# Fitting an antibody to a plant yippee-like protein

A tryptophan, with its broad indole ring, sits between a methionine and a proline in a loop of the yippee-like protein from green plants (Viridiplantae). This protein is the target, and the binder is an antibody Fv. All structures and binding outcomes here come from calculation rather than experiment.

Target: MGRPFYEWLEGRCYACKMCHCNLASATELVSRQFHSKHGRAYLFNTAVNLSSGPREERMMTTGLHVVCDVYCSKCMWPVGWKYELAYEKSQKYKEGKVILERACVVDINTASSSSDDDEMQDQIGQEGAETDSDDY

Starting antibody: VH: QVQLQQSGTELVMPGASVKMSCKASGYTFTNYLMHWVKQRPGQGLEWIGSIFPRLGTTSHNEKFKGKATLTVDESSSTAYMQLSSLTSEDSAVYFCSRIRRFDFALAYWGQGTSVTVSS VL: DIVLTQSPAILSVSPGERVSFSCRASQNIDDDIHWYQQRTNESPRLIIKYASQLASGIPSRFSGSGSGTDFTLSINSVESEDIADYYCQQSRGLPLTFGGGTKLELK

Backbone model:
């Protein structure tokens, strides 16, 4: 495998703010109602072109989880986290899903578009990454 | 506490190479990009590039490709930058720096390494 | 590359005066601008992130404003410890770029 390749995404997608590598299709968006201490976060069923950090236990507002931070595979800037395990039964729907921080991504439409985003309430509860304990 | 401790002042000849270090402590070294920034008097600050220690993956400002080589030693939690083919334009202070996990502002800075290229 | 233009190059003020620093971006960067203070022979110190958010440990006399292309850092009552160079830096995209700096002096 001599060269890296990055998956192409059709239609409206979210890309790394820093290098514009595509990370997730808008059709994979599950919820816009997640939060971290740095603002809103978006939950996706799947995402592409990500590299994962180590698994770690993290206490979140909805209980203990195992997560790994995720990074844009092209530029390695941090963009969010992936849920590996949720200890609370009510939270298991998150397992395998990816959070992208709104502040770390830009909205790209590969077709012409108007700026038409409605912030809609989701039925899925809010989640925030509370701790930056290892950033201090 | 996050600390970035850089190597000391370098006096070097034109055409030579220099390798400086940035030893990190107080955090999990492999989880964060290490950034390098150049400061010449009167020229302000320039971003040189970054390295992700876990994978060795680098990004460079195009201006510094071929000039700066970024490496790490995970076992010592130390990042290195080597500058090659030195000229007077490379005389500067060089900083290592790191973001917070969720901010893209450069929150942590080493004390700087001064490089002087004498003629 | 996104170019940041700071003006003026030098600001001279008396203690207690309000001062404002200007940073203009060559394209829309929303609020992806950060401000640094650098005293003589020291490393840069983050003071404002994302245009208007005060960094940890920074006195409330510092503030930031703006969005899009025009950004302002302000000190509402200058103290002698504020004498330094001030830089803006964008994180909208790579390469990261800095403004040319503004030197703050006391009269």
């Amino acid at each position: 495998m001599g060269r890296p390749f990055y998956e192409w995404l059709e239609g409206r997608c979210y890309a790394c703010k820093m290098c514009h590598c595509n990370l997730a299709s808008a059709t994979e968006l599950v919820s816009r109602q997640f939060h971290s201490k740095h603002g809103r976060a978006y939950l996706f069923n799947t995402a592409v072109n990500l590299s994962s950090g180590p698994r770690e236990e993290r206490m979140m507002t909805t209980g203990l989880h195992v997560v790994c931070d995720v990074y844009c595979s092209k530029c390695m800037w941090p963009v969010g986290w992936k849920y590996e395990l949720a200890y609370e039964k009510s939270q298991k729907y998150k397992e395998g899903k990816v959070i992208l921080e709104r502040a770390c991504v830009v909205d790209i439409n590969t077709a012409s578009s108007s700026s038409d985003d409605d912030e809609m309430q989701d039925q899925i509860g809010q989640e925030g990454a509370e701790t930056d304990s290892d950033d201090y | 506490q996050v600390q970035l401790q850089q190597s000391g002042t370098e006096l070097v000849m034109p055409g030579a190479s220099v390798k400086m270090s940035c030893k990190a402590s107080g955090y999990t070294f492999t989880n964060y990009l290490m950034h390098w920034v150049k400061q010449r008097p009167g020229q302000g600050l320039e971003w040189i590039g970054s390295i992700f220690p876990r994978l060795g993956t680098t990004s460079h400002n195009e201006k510094f490709k071929g000039k700066a080589t970024l490496t790490v030693d995970e076992s010592s939690s130390t990042a290195y930058m080597q500058l090659s083919s030195l000229t007077s334009e490379d005389s500067a202070v060089y900083f290592c720096s790191r973001i917070r996990r969720f901010d893209f502002a450069l929150a942590y800075w080493g004390q700087g390494t001064s490089v002087t290229v004498s003629s | 590359d996104i170019v940041l233009t700071q003006s003026p190059a030098i600001l001279s003020v008396s203690p207690g005066e309000r001062v404002s620093f200007s940073c203009r971006a060559s394209q829309n960067i929303d609020d992806d601008i950060h401000w640094y203070q650098q005293r003589t022979n020291e490393s840069p110190r983050l003071i404002i992130k994302y245009a208007s958010q005060l960094a940890s440990g920074i006195p409330s006399r510092f503030s930031g404003s703006g969005s899009g292309t025009d950004f302002t850092l302000s000190i509402n009552s200058v103290e002698s410890e504020d004498i330094a160079d001030y830089y803006c830096q964008q994180s909208r995209g790579l390469p990261l770029t800095f403004g040319g700096g503004t030197k703050l002096e006391l009269k």

Residues are numbered sequentially along each chain, not by an antibody convention. Each mutant is made from, and compared with, the best design so far, called the working design.

## 1. Heavy-chain R101G

R101G, in CDR-H3, underperforms in silico. Neither the starting antibody nor the mutant is placed reliably on the target, so contacts cannot explain the result. Glycine gives up a positive charge and loosens the backbone, and either could matter.

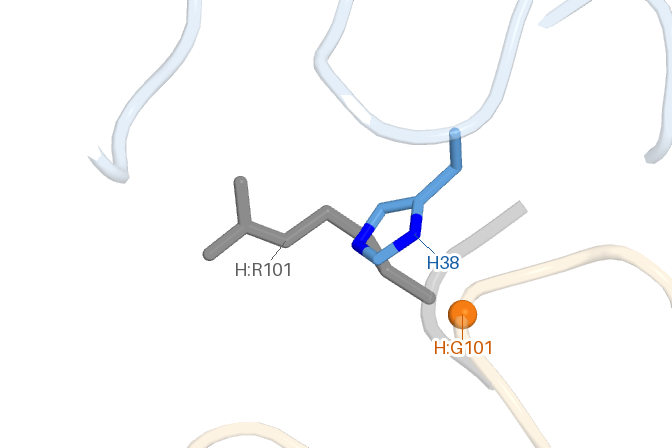
Heavy-chain R101G near target H38, with the old binder laid onto the new pose, the old side chain gray, the new residue orange and target residues blue. Each close-up shows one of several predicted models, with close polar atoms joined by dashes; a bond that most other predictions lack is treated as absent in the text.

## 2. Heavy-chain L33F

With L33F in CDR-H1, predicted binding is weaker. The binding mode remains unresolved, leaving only the suggestion that a rigid aromatic ring suits this position less than leucine does.

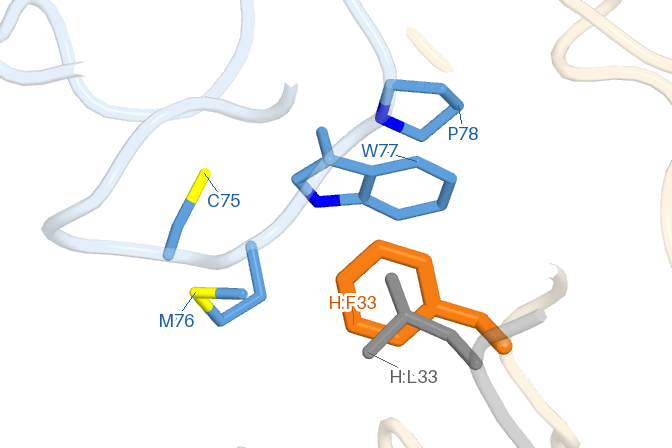
Heavy-chain L33F with target C75, M76, W77 and P78.

## 3. Light-chain L94V

The calculation disfavors L94V in CDR-L3. Valine is shorter than leucine and branches nearer the backbone, but without a dependable placement no lost contact can be identified. The starting antibody remains the working design.

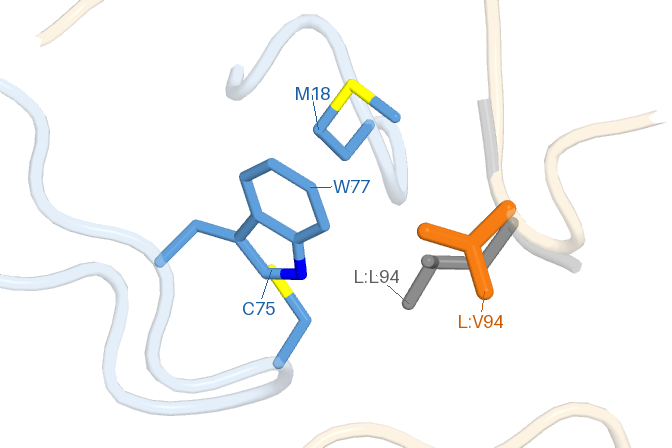
Light-chain L94V with target M18, C75 and W77.

## 4. Heavy-chain F52L and F104H

Together, F52L in CDR-H2 and F104H in CDR-H3 are predicted to boost binding. A defined complex now emerges, in which heavy-chain L52 rests against target Y71 and M76, and heavy-chain H104 against target W77 and C104.

Leucine offers a flexible nonpolar surface, while histidine keeps a flat ring in a smaller, more polar form. Both may fit more easily than phenylalanine, though their contributions cannot be separated. This mutant becomes the working design.

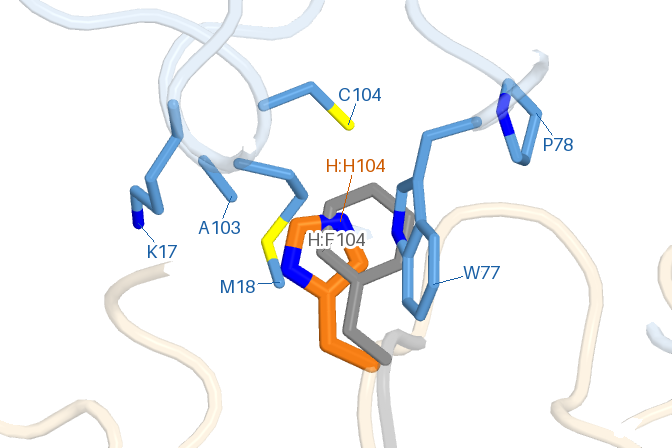
Heavy-chain F104H with target K17, M18, W77, P78, A103 and C104.

## 5. Light-chain G93F

G93F, in CDR-L3, is computed to be strongly unfavorable. The glycine only grazes target K17 and M18, and with phenylalanine the model no longer settles on a placement. There may be no room for a ring, or the loop may need glycine's backbone freedom.

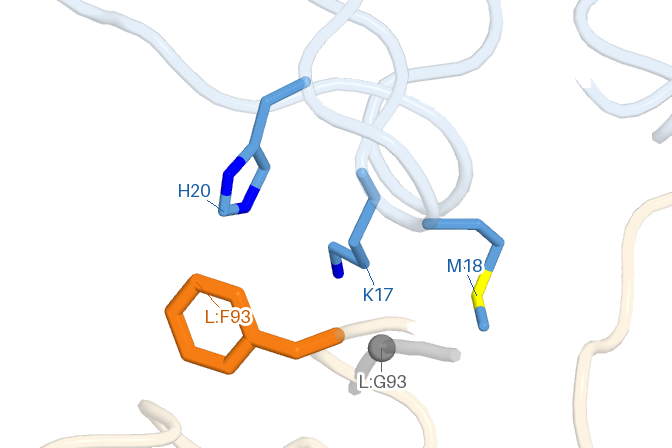
Light-chain G93F with target K17, M18 and H20.

## 6. Heavy-chain L33P

L33P is predicted to diminish binding sharply. Leucine lies against target M76 and W77, whereas the proline mutant has no well-defined complex. Proline shortens the nonpolar reach and constrains the backbone, which plausibly disrupts that fit.

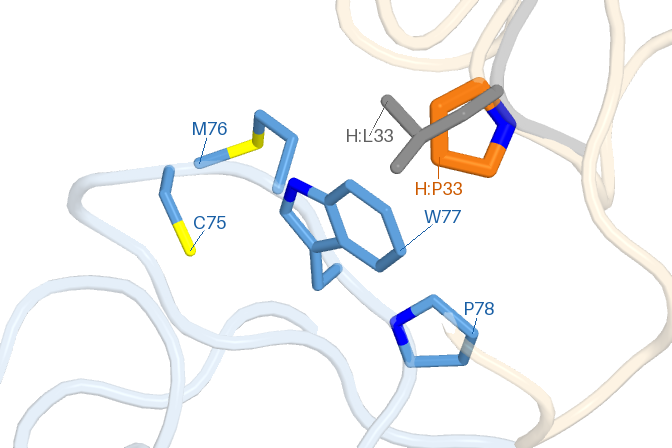
Heavy-chain L33P with target C75, M76, W77 and P78.

## 7. Heavy-chain L33I and light-chain L96W

Combining heavy-chain L33I with light-chain L96W, in CDR-L3, makes predicted binding far weaker. Both original leucines touch target W77, and the heavy-chain one also meets M76. The mutant cannot be positioned with confidence. Shifted branching or added bulk could spoil the fit around the indole, but neither substitution can be blamed alone.

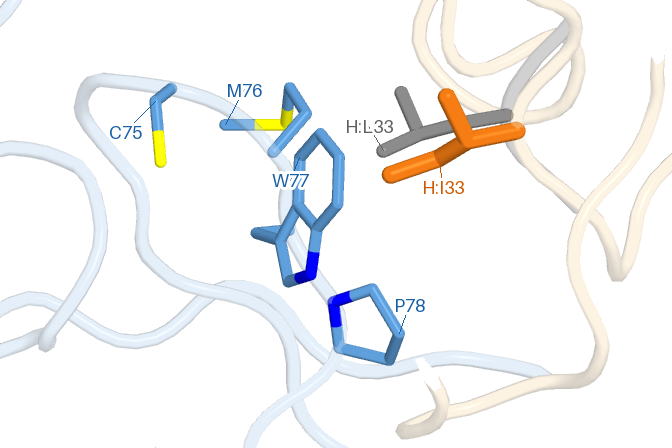
Heavy-chain L33I with target C75, M76, W77 and P78, with the mutant laid onto the earlier design's pose.

## 8. Heavy-chain L33N and light-chain S91N

Heavy-chain L33N, paired with light-chain S91N in CDR-L3, underperforms by a wide margin in silico. The first puts a polar amide where leucine meets target M76 and W77. The second enlarges a serine that brushes target K17 and M18. The placement again becomes uncertain.

Either substitution could be responsible. Still, aromatic, cyclic, differently branched and polar replacements for heavy-chain L33 all appear in disfavored mutants, suggesting that leucine's particular shape matters.

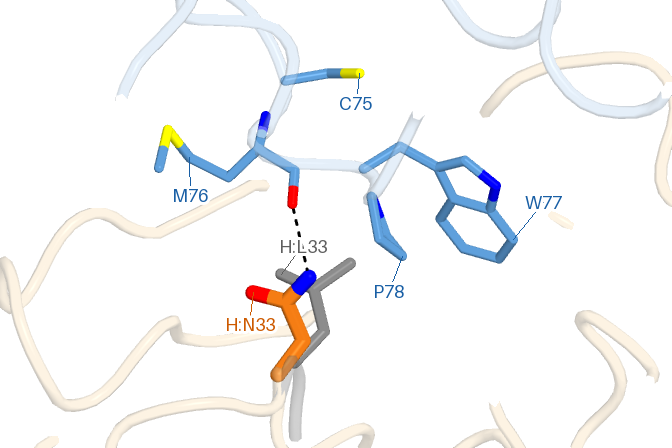
Heavy-chain L33N with target C75, M76, W77 and P78.

## 9. Heavy-chain Y32H

Y32H, in CDR-H1, is favored by the calculation. Tyrosine lies against target D135 and hydrogen-bonds to it, while histidine only skims target Y136. The salt bridge from heavy-chain R101 to target D132 also disappears, as does the contact between heavy-chain Y108 and target Y136.

These losses do not explain the gain, and they suggest that individual contacts with the target's acidic tail are a poor guide to outcome. H32 joins the working design.

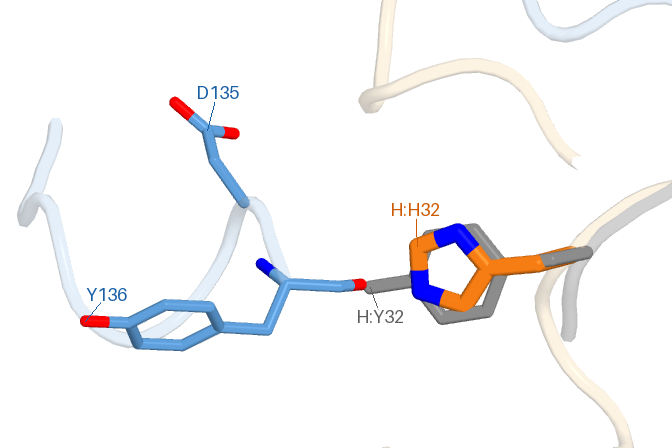
Heavy-chain Y32H with target D135 and Y136.

## 10. Heavy-chain F102L and light-chain R92N

Predicted binding is much weaker with heavy-chain F102L in CDR-H3 and light-chain R92N in CDR-L3. The phenylalanine nestles among target H38, P78, V79, G80, W81, E101 and C104. Leucine loses H38, G80 and C104, and the backbone hydrogen bond from heavy-chain R101 to target H38 goes too.

R92N removes a positive charge close to target K17, leaving light contact with K17 and M18. That should ease repulsion, so the smaller side chain at heavy-chain 102 is the likelier cause, although the pair does not isolate it.

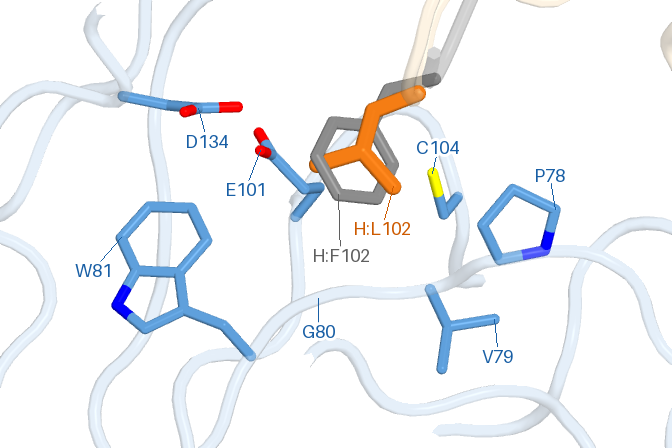
Heavy-chain F102L with target P78, V79, G80, W81, E101, C104 and D134.

## 11. Light-chain D32M

The calculation strongly disfavors D32M in CDR-L1. Aspartate sits against target K17 and forms a salt bridge with it. Methionine cannot pair with that charge, and the mutant has no reliable placement, suggesting that the bridge helps anchor the light chain.

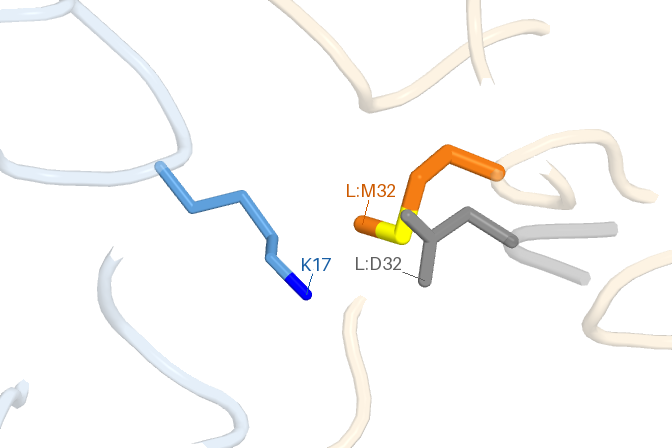
Light-chain D32M with target K17.

## 12. Heavy-chain D103E

D103E, in CDR-H3, outperforms the working design in silico. The longer side chain keeps its charge and trades a glancing contact with target H38 for one with W77. Light-chain L94 meanwhile shifts its contact from target W77 to C75. A subtle reseating of the loops is possible, but no new contact clearly accounts for the gain. E103 is carried forward.

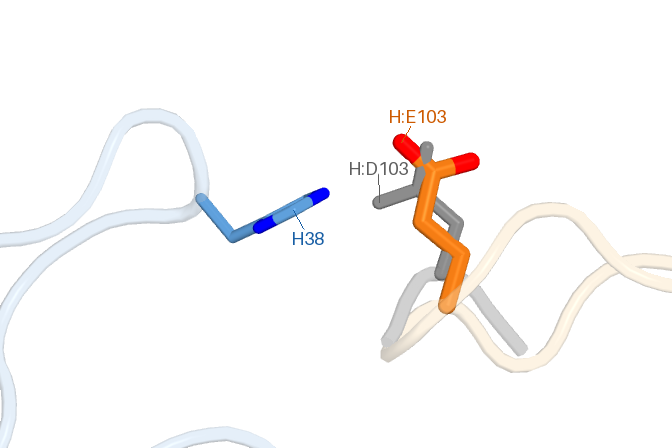
Heavy-chain D103E with target H38.

## 13. Light-chain D32E

D32E is computed to be unfavorable. Glutamate preserves the salt bridge to target K17 but loses aspartate's close packing against it, and a new bridge from heavy-chain R101 to target D134 does not compensate. Since methionine costs far more, charge appears to come first here, with length refining the fit.

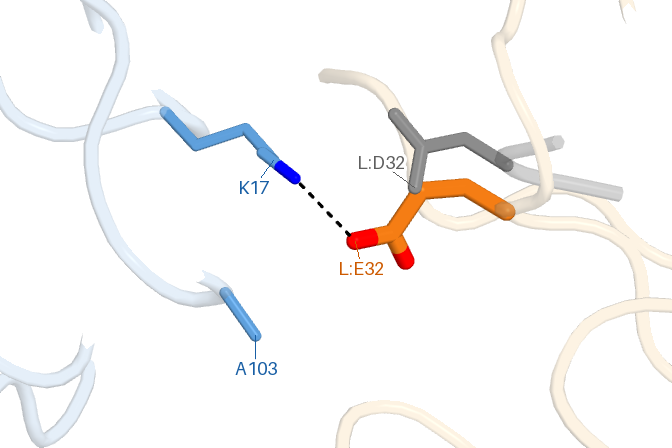
Light-chain D32E with target K17 and A103.

## 14. Heavy-chain F102I

On its own, F102I is predicted to diminish binding greatly. Isoleucine still reaches target H38, P78, E101 and C104, but not V79, G80 or W81 in the strand. Light-chain L94 also loses target C75. Leucine and isoleucine each cover only part of this surface, which suggests that it takes a broad ring to span it.

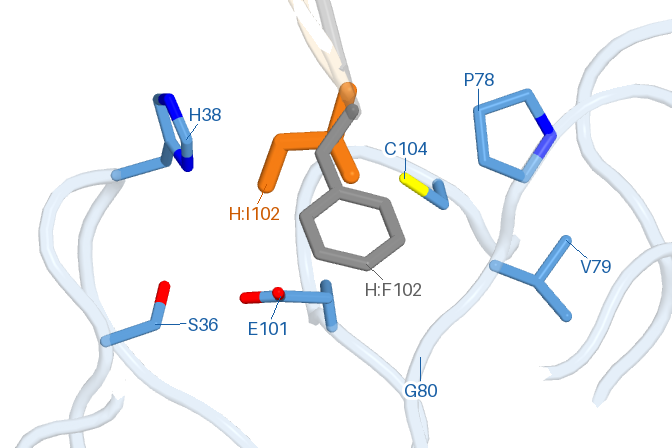
Heavy-chain F102I with target S36, H38, P78, V79, G80, E101 and C104.

## 15. Heavy-chain Y27E and N31L

Y27E and N31L, both in CDR-H1, together fall far below the working design in silico. Position 27 has no persistent target contact in either form. Heavy-chain L31 keeps asparagine's backbone hydrogen bond to target Y71 and adds contact with P54, while heavy-chain R101 gains a salt bridge to target D134 and contact with Y136.

The added contacts leave the decline unexplained. Tyrosine may support the loop from within, but that is conjecture.

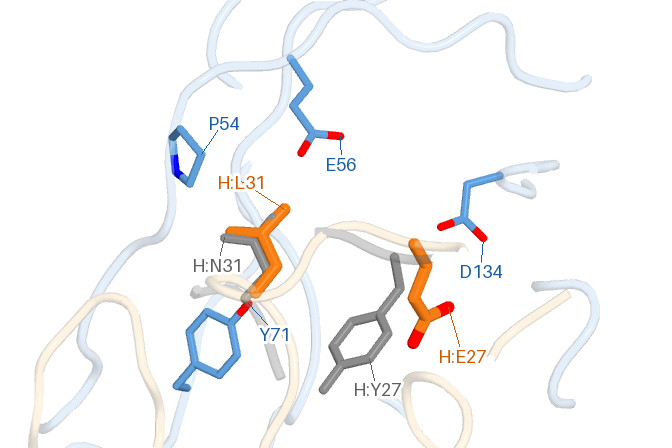
Heavy-chain N31L and Y27E with target P54, E56, Y71 and D134.

## 16. Light-chain R92K

R92K leaves predicted binding essentially unchanged. Arginine and lysine are both positive and both make only marginal contact with target K17, so the exchange probably alters little. The working design keeps arginine.

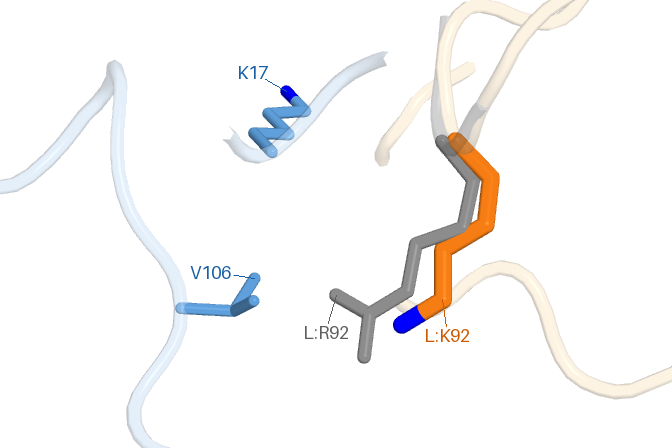
Light-chain R92K with target K17 and V106.

## What the target wants

The best design is the mutant from step 12, carrying heavy-chain Y32H, F52L, D103E and F104H. Its predicted binding is far stronger than that of the starting antibody, though the interface is modelled with only moderate confidence.

Final antibody: VH: QVQLQQSGTELVMPGASVKMSCKASGYTFTNHLMHWVKQRPGQGLEWIGSILPRLGTTSHNEKFKGKATLTVDESSSTAYMQLSSLTSEDSAVYFCSRIRRFEHALAYWGQGTSVTVSS VL: DIVLTQSPAILSVSPGERVSFSCRASQNIDDDIHWYQQRTNESPRLIIKYASQLASGIPSRFSGSGSGTDFTLSINSVESEDIADYYCQQSRGLPLTFGGGTKLELK

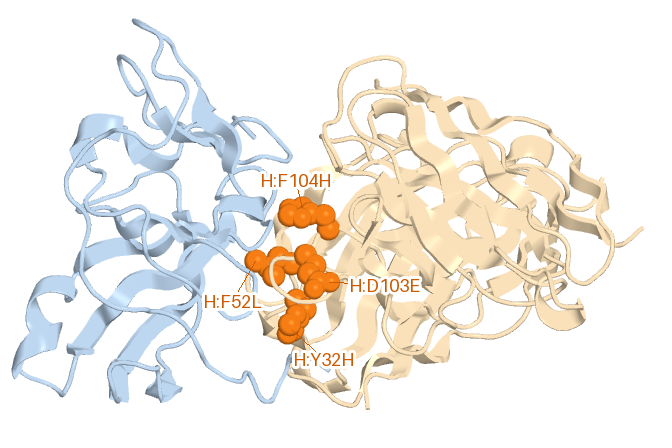
The final complex, with the target pale blue, the binder pale orange and side chains that differ from the start as orange spheres.

The predictions favor a close, largely nonpolar fit around target M76, W77 and P78. Heavy-chain L33, H35, I99 and H104 and light-chain L96 surround W77, while heavy-chain L52 covers target Y71 and M76. Leucine is preferred at heavy-chain 33, and the L52 and H104 pair over the original phenylalanines. Heavy-chain 102, by contrast, appears to need its aromatic ring to span target H38, the P78 to W81 stretch, E101 and C104.

Around this core, the calculations favor a short acidic side chain at light-chain 32 for target K17. Light-chain L94 contacts target M18 and C75 and forms a backbone hydrogen bond with M18. Heavy-chain R101 pairs with target D69, D132 and D135 in the final model, despite nearby target R58. Heavy-chain H32 and E103 are also favored, for reasons the contacts leave open.

The predictions argue against bulk at light-chain 93, an uncharged side chain at light-chain 32, aliphatic replacements for heavy-chain F102 and reshaping the leucines beside target W77. They also give little reason to pursue extra salt bridges to the acidic tail, since mutants that gain one can still fare worse.